# Substitutions in an antibody Fv modeled against an archaeal glycosyltransferase-like protein

Target sequence: MDHEVDMNRVLIVSERWWSDGTGGVLASHLIARLLRDAGFRLTVVHGTREPEKLSGVRYVYSSLLSVRDKHRLWLNCSLLARKHWFRKLIESSDVVYIPRYCYPLIPVAKRLGKRVRLVLR

Starting Fv (VH and VL): VH: QVQLVQSGPEVKKPGASVKVSCKASGYTFTNPDISWVRQAPGQGLEWLGWIYFDSGATNYAQKFQGRVTMTTDTSTSTASMELRSLRSDDTAVYYCARDKEVYTSGGDIIYQDIFDPWGQGTLVTVSS VL: DIQMTQSPVSLSASVGDRVTITCRASQSVGDELNWYQQKPGRAPKLLIYYASYLNTGGPSRFSGRGSETEFSLTISSLQPEDFATYYCQQGDDSPLTFGQGTKLEIK

The two are predicted to dock like this:
């Protein structure tokens, strides 16, 4: 068997990616560390110019996520959802984790048949 | 220094299937996917779909959905594309191409969906 | 599907000429527009990515411009090796689509 289907590829979409913050950003970074240490393959799509990176994790920067205003963020999520490269990342993942405010991507991931995990941590 | 080497030319009759292979060499992919693109004689380029090399996840252009299957063999670094129920208008050169990733100085991927490099092409001729 | 329309379809020019080829998208593709050069019997070769970035090792006489729906490729001083067919390709939406090509021939 030249390919193996398992549930270990996690796509994280979070507009902020720092470990030194408080609240949701810190929790997301800690959860990502736990998932990596448990053997999950992680890709993080984010809008942070100088992110604090975990080793062994793949990072994708999008300026569409590099905004502070939530209304702008939600409009930009709709634009991101249309990008061919972004849909490829969703399709190649097993689980989509949306820990923060990129909520418009939830129905997109669900339409592509992906499990979605939310901030409820 | 990625190189993509494709299988040799094929001659097929209508209704048959063809499988074209594409072997990658020259470095370790960090997040490789392979697209397949064809070019009918004297015509332009047409995208068929992509396959994510590691996971085997696929996305096919709607025109080919149901007729095309793309697979990978990670142990041999080979991607394959099978086109079924061939017609004479499927006569074309079939290319594999790497979907290149461009990085920031900080190592983040910033640009994708760029084809570089391409395989040398495989002529598939469908004649009745 | 996003239709990509190139202009002109065919062009005759002399060595040393300045040449501009255009590509129009049926809807906005932002800056997600790539250019390829193809010589007869050869695979396409990436020349410009994301509208304006010259691929590594590409000749500096090639430049790309544009955004949204209107793009151009310019060769500032044609060389004998530049006679080829040029294709634009959008990377914005599935299916990925190419222009019909512009054949650049020696006059």
């Amino acid at each position: 068997m030249d390919h193996e289907v398992d549930m270990n590829r996690v796509l994280i979409v979070s507009e902020r990616w720092w470990s030194d913050g408080t609240g949701g950003v810190l929790a997301s970074h800690l959860i990502a560390r736990l998932l990596r240490d448990a053997g999950f393959r992680l890709t993080v799509v984010h809008g942070t110019r100088e992110p604090e990176k975990l080793s062994g994790v793949r990072y994708v920067y999008s300026s569409l996520l590099s905004v502070r205003d939530k209304h702008r963020l939600w409009l930009n999520c709709s634009l991101l959802a249309r990008k061919h490269w972004f849909r490829k990342l969703i399709e190649s993942s097993d689980v989509v984790y949306i820990p923060r405010y990129c909520y418009p991507l939830i129905p997109v991931a669900k339409r592509l048949g992906k499990r979605v995990r939310l901030v409820l941590r | 220094q990625v190189q993509l080497v494709q299988s040799g030319p094929e001659v097929k009759k209508p209704g048959a299937s063809v499988k074209v292979s594409c072997k990658a060499s020259g470095y370790t992919f960090t997040n490789p996917d392979i697209s397949w693109v064809r070019q009918a004689p004297g015509q332009g380029l047409e995208w068929l779909g992509w396959i994510y090399f590691d996971s085997g996840a696929t996305n096919y252009a709607q025109k080919f959905q149901g007729r095309v299957t793309m697979t990978t063999d990670t142990s041999t670094s080979t991607a394959s594309m099978e086109l079924r129920s061939l017609r004479s208008d499927d006569t074309a050169v079939y290319y594999c191409a790497r979907d290149k990733e461009v990085y920031t100085s900080g190592g983040d991927i910033i640009y994708q969906d760029i084809f570089d490099p391409w395989g040398q092409g495989t002529l598939v001729t469908v004649s009745s | 599907d996003i239709q990509m329309t190139q202009s002109p379809v065919s062009l005759s020019a002399s060595v040393g000429d300045r040449v501009t080829i255009t590509c129009r998208a049926s809807q906005s593709v932002g800056d997600e527009l790539n250019w390829y050069q193809q010589k007869p019997g050869r695979a396409p070769k990436l020349l410009i990515y994301y509208a304006s970035y010259l691929n590594t090792g590409g000749p500096s006489r090639f430049s790309g411009r544009g955004s949204e729906t209107e793009f151009s490729l310019t060769i500032s001083s044609l060389q004998p090796e530049d006679f080829a067919t040029y294709y634009c390709q959008q990377g914005d939406d599935s299916p990925l689509t190419f222009g019909q090509g512009t054949k650049l021939e020696i006059k």

The target was a glycosyltransferase subfamily 4-like N-terminal domain-containing protein from a Candidatus Bathyarchaeota archaeon, possibly just one domain of it. The site was rich in basic residues, spanning strands (R9, H46, R58 to Y61), loops (K53, K83) and a helical face (H84, W85, K88, E91, S92).

Binder residues carry H: (heavy) or L: (light) and are numbered sequentially along each chain; unprefixed residues, including histidines such as H84, are the target's. All structures and binding effects were computed, and none was tested experimentally.

## Trial 1. L:E32→Y

In CDR-L1, L:E32 lay against K83 and formed a salt bridge with it. Introducing L:E32→Y gave no shift in predicted binding, so the starting design remained the current lead. The tyrosine left K83 to stack against W85 and hydrogen-bond to it, apparently an even trade.

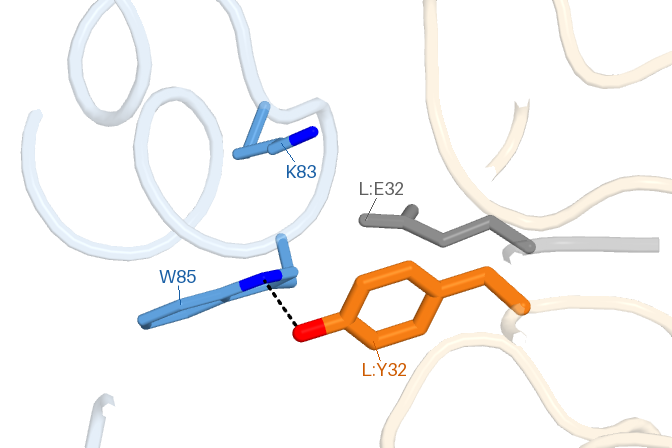
L:E32→Y near K83 and W85, with the old side chain gray, the new one orange and target residues blue. Dashes in these pictures mark polar contacts in a single prediction; the text counts only contacts that most of the models share.

## Trial 2. H:N31→I/H:G107→E/L:E32→G

H:N31 in CDR-H1 grazed R58, H:G107 in CDR-H3 grazed K53 and Y59, and L:E32 paired with K83. For this binder, the combination greatly hindered modeled binding. No reliable pose emerged, and the damage could not be assigned to any one substitution.

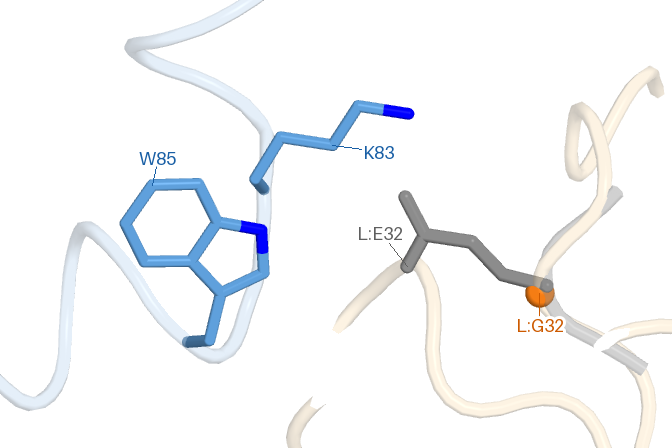
L:E32→G near K83 and W85, with the variant laid onto the earlier pose.

## Trial 3. H:G107→W

H:G107 made only slight contact with K53 and Y59. In silico, tryptophan here sharply lowered affinity, and the complex could not be placed with confidence. The loop may need glycine's small size or backbone freedom, which would also fit the glutamate result in trial 2.

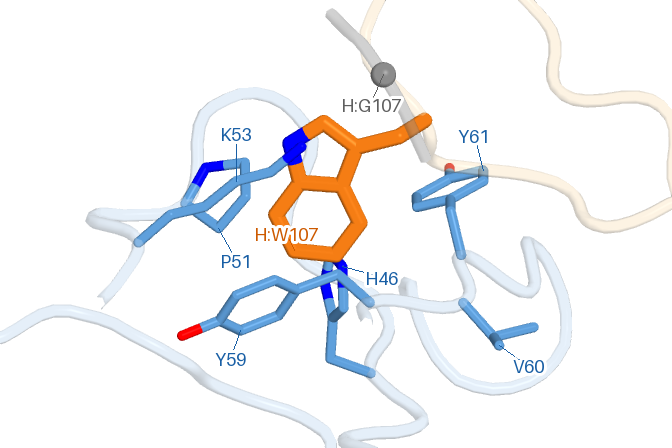
H:G107→W laid onto the earlier pose, among H46, P51, K53, Y59, V60 and Y61.

## Trial 4. H:N31→Y/H:N59→Q/H:D108→Y

H:N31 brushed R58, and H:N59 in CDR-H2 hydrogen-bonded to E91. H:D108 in CDR-H3 hydrogen-bonded to H46, paired with K53 and rested against Y59 and Y61. Introducing the three substitutions brought a decline in predicted binding. The pose was uncertain; crowding at the closely surrounded H:108 was one possible cause, but was not isolated.

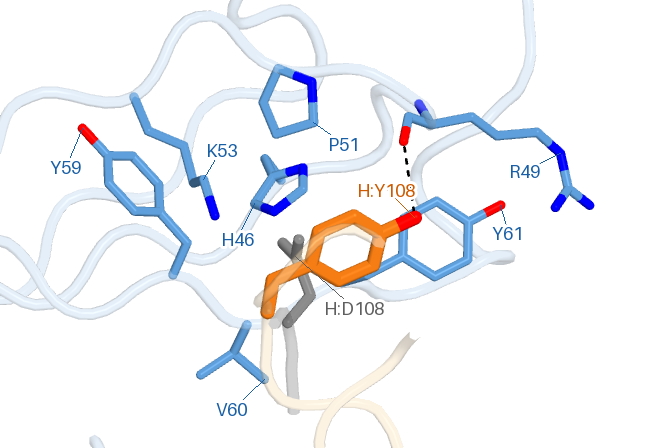
H:D108→Y among H46, R49, P51, K53, Y59, V60 and Y61.

## Trial 5. H:D108→N

This substitution kept the shape of H:D108, which touched H46, K53, Y59 and Y61, while removing its charge. For this binder, it greatly helped modeled binding, and the variant became the current lead.

Asparagine kept the H46 hydrogen bond and Y61 packing but lost the K53 salt bridge and Y59 contact. Elsewhere, H:Y52 traded its R58 hydrogen bond for packing against R9, H:I109 left R58, and L:S94 gained a hydrogen bond to H84. A neutral amide probably costs less to bury than a carboxylate, while still fitting where tyrosine might not.

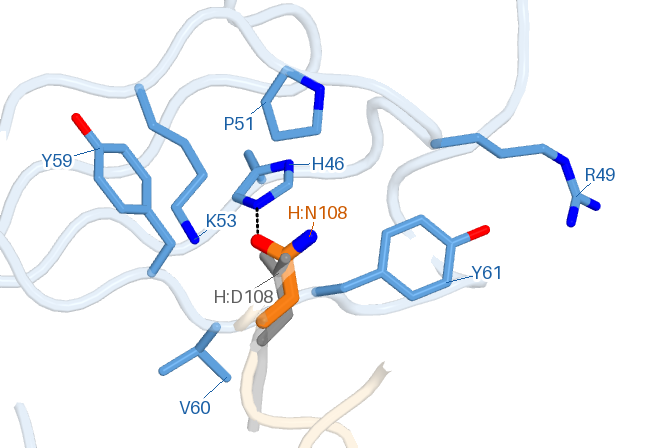
H:D108→N among H46, R49, P51, K53, Y59, V60 and Y61.

## Trial 6. H:G106→Y

H:G106 in CDR-H3 hydrogen-bonded to K53 through its backbone. In silico, tyrosine here lowered affinity steeply, and the current lead stood. The K53 bond survived, the ring lay against R49 and E50 with a hydrogen bond to E50, and H:N108 reached the R49 backbone. These added contacts did not explain the loss.

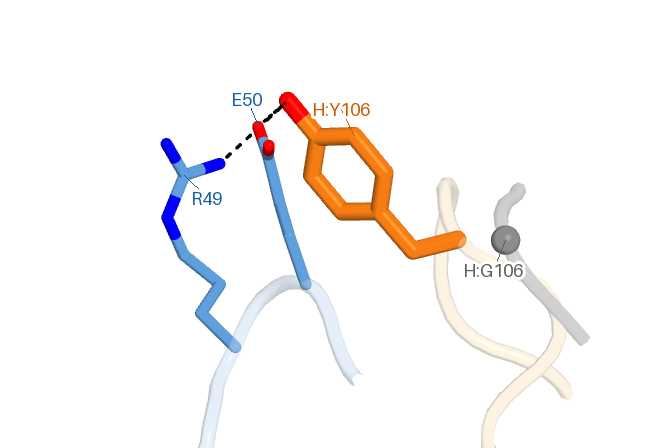
H:G106→Y beside R49 and E50.

## Trial 7. H:Y111→P

H:Y111 in CDR-H3 had no persistent target contact. Introducing proline produced a decline in computed binding. It touched V60 and W85, while H:N108 gained the R49 backbone bond and H:I109 regained R58. However, H:I110 lost Y61, H:Q112 lost W85, and H:D113 lost its hydrogen bond to the W85 backbone. Proline's rigid backbone probably displaced its neighbors.

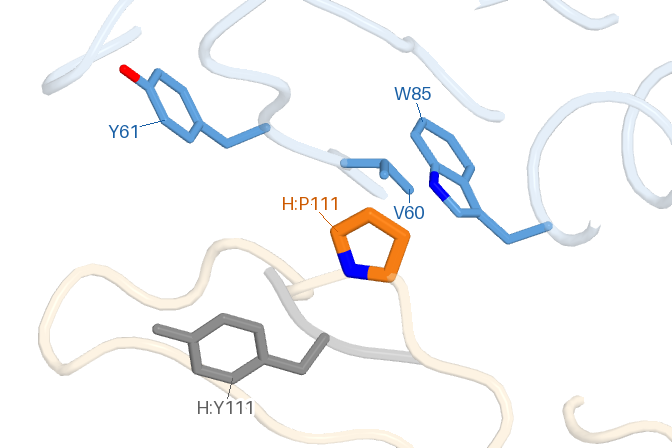
H:Y111→P near V60, Y61 and W85.

## Trial 8. H:D54→A

In the current lead, H:D54 in CDR-H2 formed salt bridges with both R9 and R41. For this binder, alanine severely hindered predicted binding and left no dependable pose. A carboxylate between two arginines was likely an anchor that a methyl group could not replace.

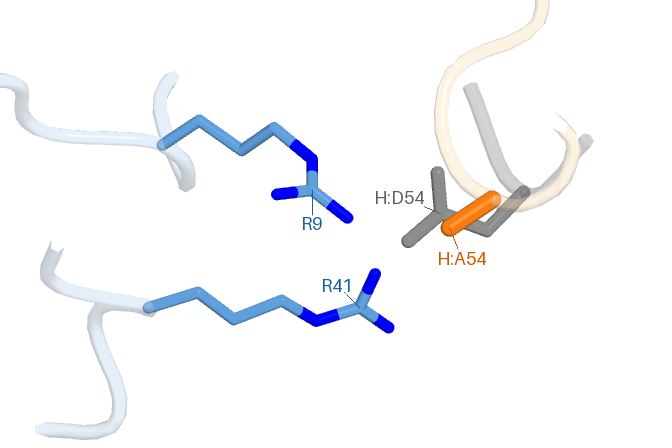
H:D54→A laid onto the earlier pose, beside R9 and R41.

## Trial 9. H:N31→D/H:G106→Y/H:I109→L

H:N31 grazed R58 and H:G106 bonded to K53. H:I109 in CDR-H3 lay against V60 and made backbone-to-backbone hydrogen bonds with Y59 and Y61, like an added strand. In silico, the set lowered affinity greatly, with no trustworthy pose. Leucine favors strands less than isoleucine does, but H:G106→Y alone had already caused a large loss.

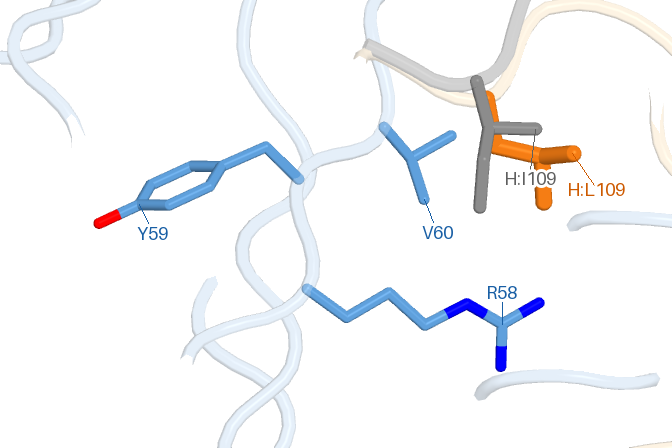
H:I109→L beside R58, Y59 and V60.

## Trial 10. H:Y52→L

H:Y52 in CDR-H2 nestled against R9, K88 and S92. Introducing leucine gave a large decline in predicted binding, and the model settled on no clear pose. The broad ring presumably covered the long arginine and lysine side chains in a way that a shorter, branched group could not.

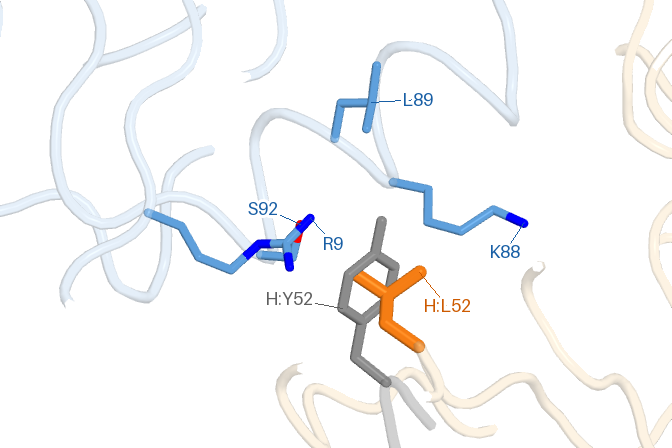
H:Y52→L among R9, K88, L89 and S92.

## Trial 11. H:S55→G/H:N59→S/H:Y103→S

H:S55 in CDR-H2 brushed R115, H:N59 hydrogen-bonded to E91, and H:Y103 in CDR-H3 brushed R58. For this binder, the set was about neutral in modeled binding and was not carried forward. H:G55 grazed R9 and R115, H:S59 grazed E91 and K114, and H:S103 had no lasting contact. These positions seemed peripheral, and the E91 hydrogen bond dispensable.

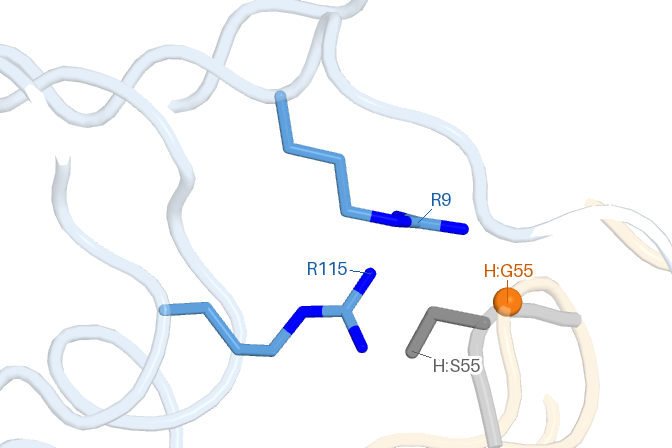
H:S55→G near R9 and R115.

## Trial 12. H:D99→F/H:I109→T/L:D92→F

H:D99 in CDR-H3 paired with K88, and H:I109 ran alongside Y59 to Y61. L:D92 in CDR-L3 paired with K83 and shared a backbone hydrogen bond with H84. In silico, the set lowered affinity.

The Fv adopted a different pose. H:F99 had no stable contact, H:T109 bonded to K53 and kept only the Y59 backbone pairing, and L:F92 moved to R9 and S92. Losing two salt bridges while altering the strand may have unseated the binder, though no single cause was established.

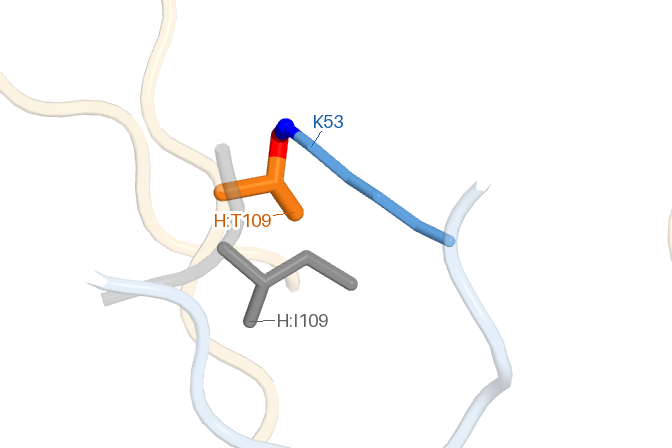
H:I109→T near K53, with the old binder laid onto the new pose.

## Trial 13. H:T104→D/H:G106→Y/L:D93→E

H:T104 in CDR-H3 had no regular contact, H:G106 bonded to K53, and L:D93 in CDR-L3 grazed R82 and H84. Introducing all three gave an improvement in predicted binding, and this variant became the current lead.

H:D104 formed a salt bridge with R49, while H:Y106 lay against R49 and E50 and kept the K53 bond. The longer L:E93 reached R82, adding packing and a salt bridge. Since the tyrosine alone had been harmful, the acids may have outweighed its cost or helped seat it; their contributions were not separated.

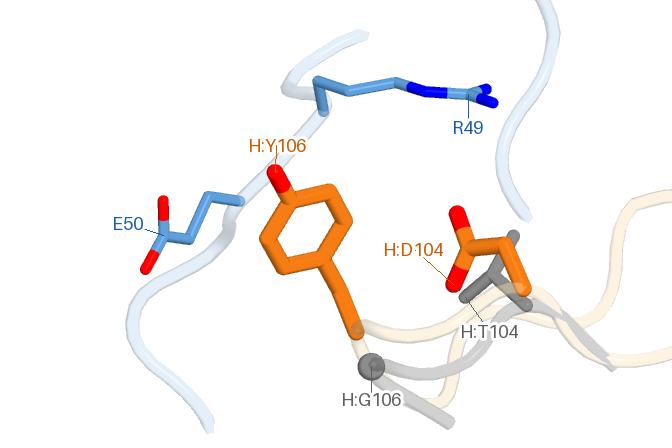
H:G106→Y and H:T104→D beside R49 and E50.

## Trial 14. L:G91→V

L:G91 in CDR-L3 only skimmed H84. For this binder, valine helped computed binding and was carried into the current lead. It also only skimmed H84, and H:D113 lost its packing and backbone hydrogen bond with W85, so the contacts did not account for the gain. Valine may have steadied CDR-L3 from within.

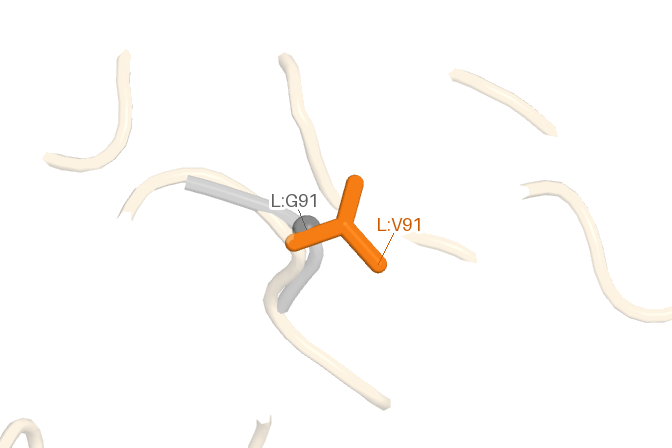
L:G91→V, with no target residue close enough to be drawn.

## Trial 15. L:L96→K

L:L96 in CDR-L3 rested against H84. In silico, lysine lowered affinity drastically, and no convincing pose remained. It probably put a positive charge into a nonpolar contact, facing an already basic surface.

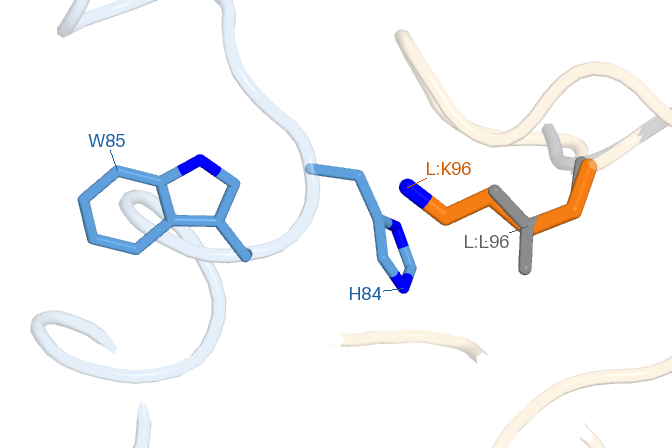
L:L96→K laid onto the earlier pose, near H84 and W85.

## Trial 16. H:F53→Y/H:G56→I/L:S94→T

H:F53 and H:G56 in CDR-H2 had no sustained target contacts, while L:S94 in CDR-L3 hydrogen-bonded to H84. Introducing the set brought a large decline in predicted binding.

Neither heavy-chain replacement engaged the target, and L:T94 lay against H84 without the hydrogen bond. H:W50 and H:D113 gained contacts with H84 and H:A57 with E91, but H:W47 lost H84 and H:Y52 lost R9 and K88. Replacing the glycine may have distorted CDR-H2, although that was not tested alone.

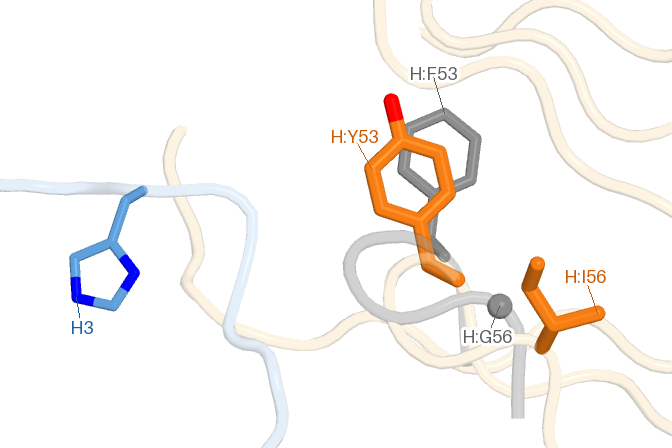
H:G56→I and H:F53→Y, with the target's histidine H3.

## Trial 17. L:D92→G

L:D92 paired with K83 and bonded to the H84 backbone. For this binder, glycine was roughly neutral in modeled binding, and the current lead stood. The backbone bond survived, the salt bridge disappeared, and H:Y106 picked up packing against R49. As in trial 1, one salt bridge to K83 appeared expendable.

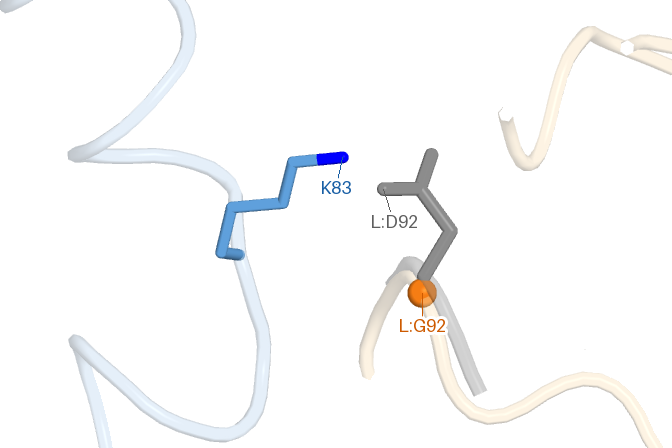
L:D92→G beside K83.

## The resulting design

The best design came from trial 14 and carried H:T104→D/H:G106→Y/H:D108→N/L:G91→V/L:D93→E. Its predicted binding was far better than the start's, with a confidently modeled interface, although the H:D104 salt bridge to R49 was not among its final contacts.

Final Fv: VH: QVQLVQSGPEVKKPGASVKVSCKASGYTFTNPDISWVRQAPGQGLEWLGWIYFDSGATNYAQKFQGRVTMTTDTSTSTASMELRSLRSDDTAVYYCARDKEVYDSYGNIIYQDIFDPWGQGTLVTVSS VL: DIQMTQSPVSLSASVGDRVTITCRASQSVGDELNWYQQKPGRAPKLLIYYASYLNTGGPSRFSGRGSETEFSLTISSLQPEDFATYYCQQVDESPLTFGQGTKLEIK

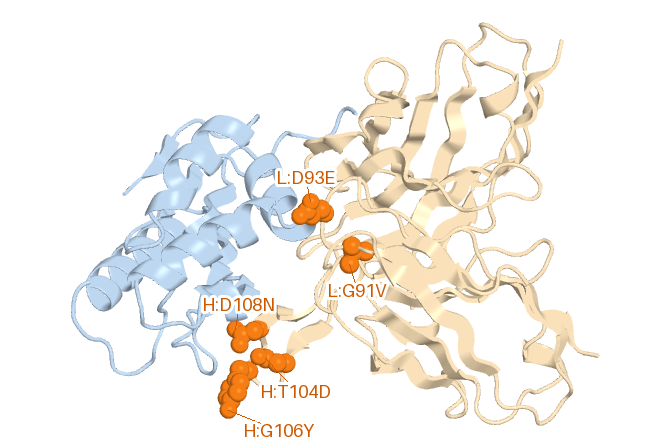
The whole final complex, with the target pale blue, the binder pale orange and side chains that differ from the start as orange spheres.

## What the predictions favor for this target

The predictions favored well-placed acids against this basic surface, most clearly H:D54 between R9 and R41. H:D33, H:D99 and H:D113 surrounded K88, H:E101 met R58 and L:E93 met R82, though none of these was tested alone. More negative charge was not always better: H:108 preferred a neutral amide bonded to H46, and either salt bridge to K83 could be given up.

The models also favored an aromatic H:Y52 against R9, K88 and S92, and a nonpolar L:L96 against H84. In CDR-H3, they retained glycine at H:107 and the backbone pairing of H:I109 with Y59 and Y61. Valine was preferred to glycine at L:91, whereas tyrosine at H:106 was favored only in combination with H:D104 and L:E93.

The changes to avoid, by prediction, were bulk at H:107, proline at H:111, lysine at L:96, and loss of the H:54 acid or the H:52 ring. Added contacts alone were a poor guide to predicted affinity.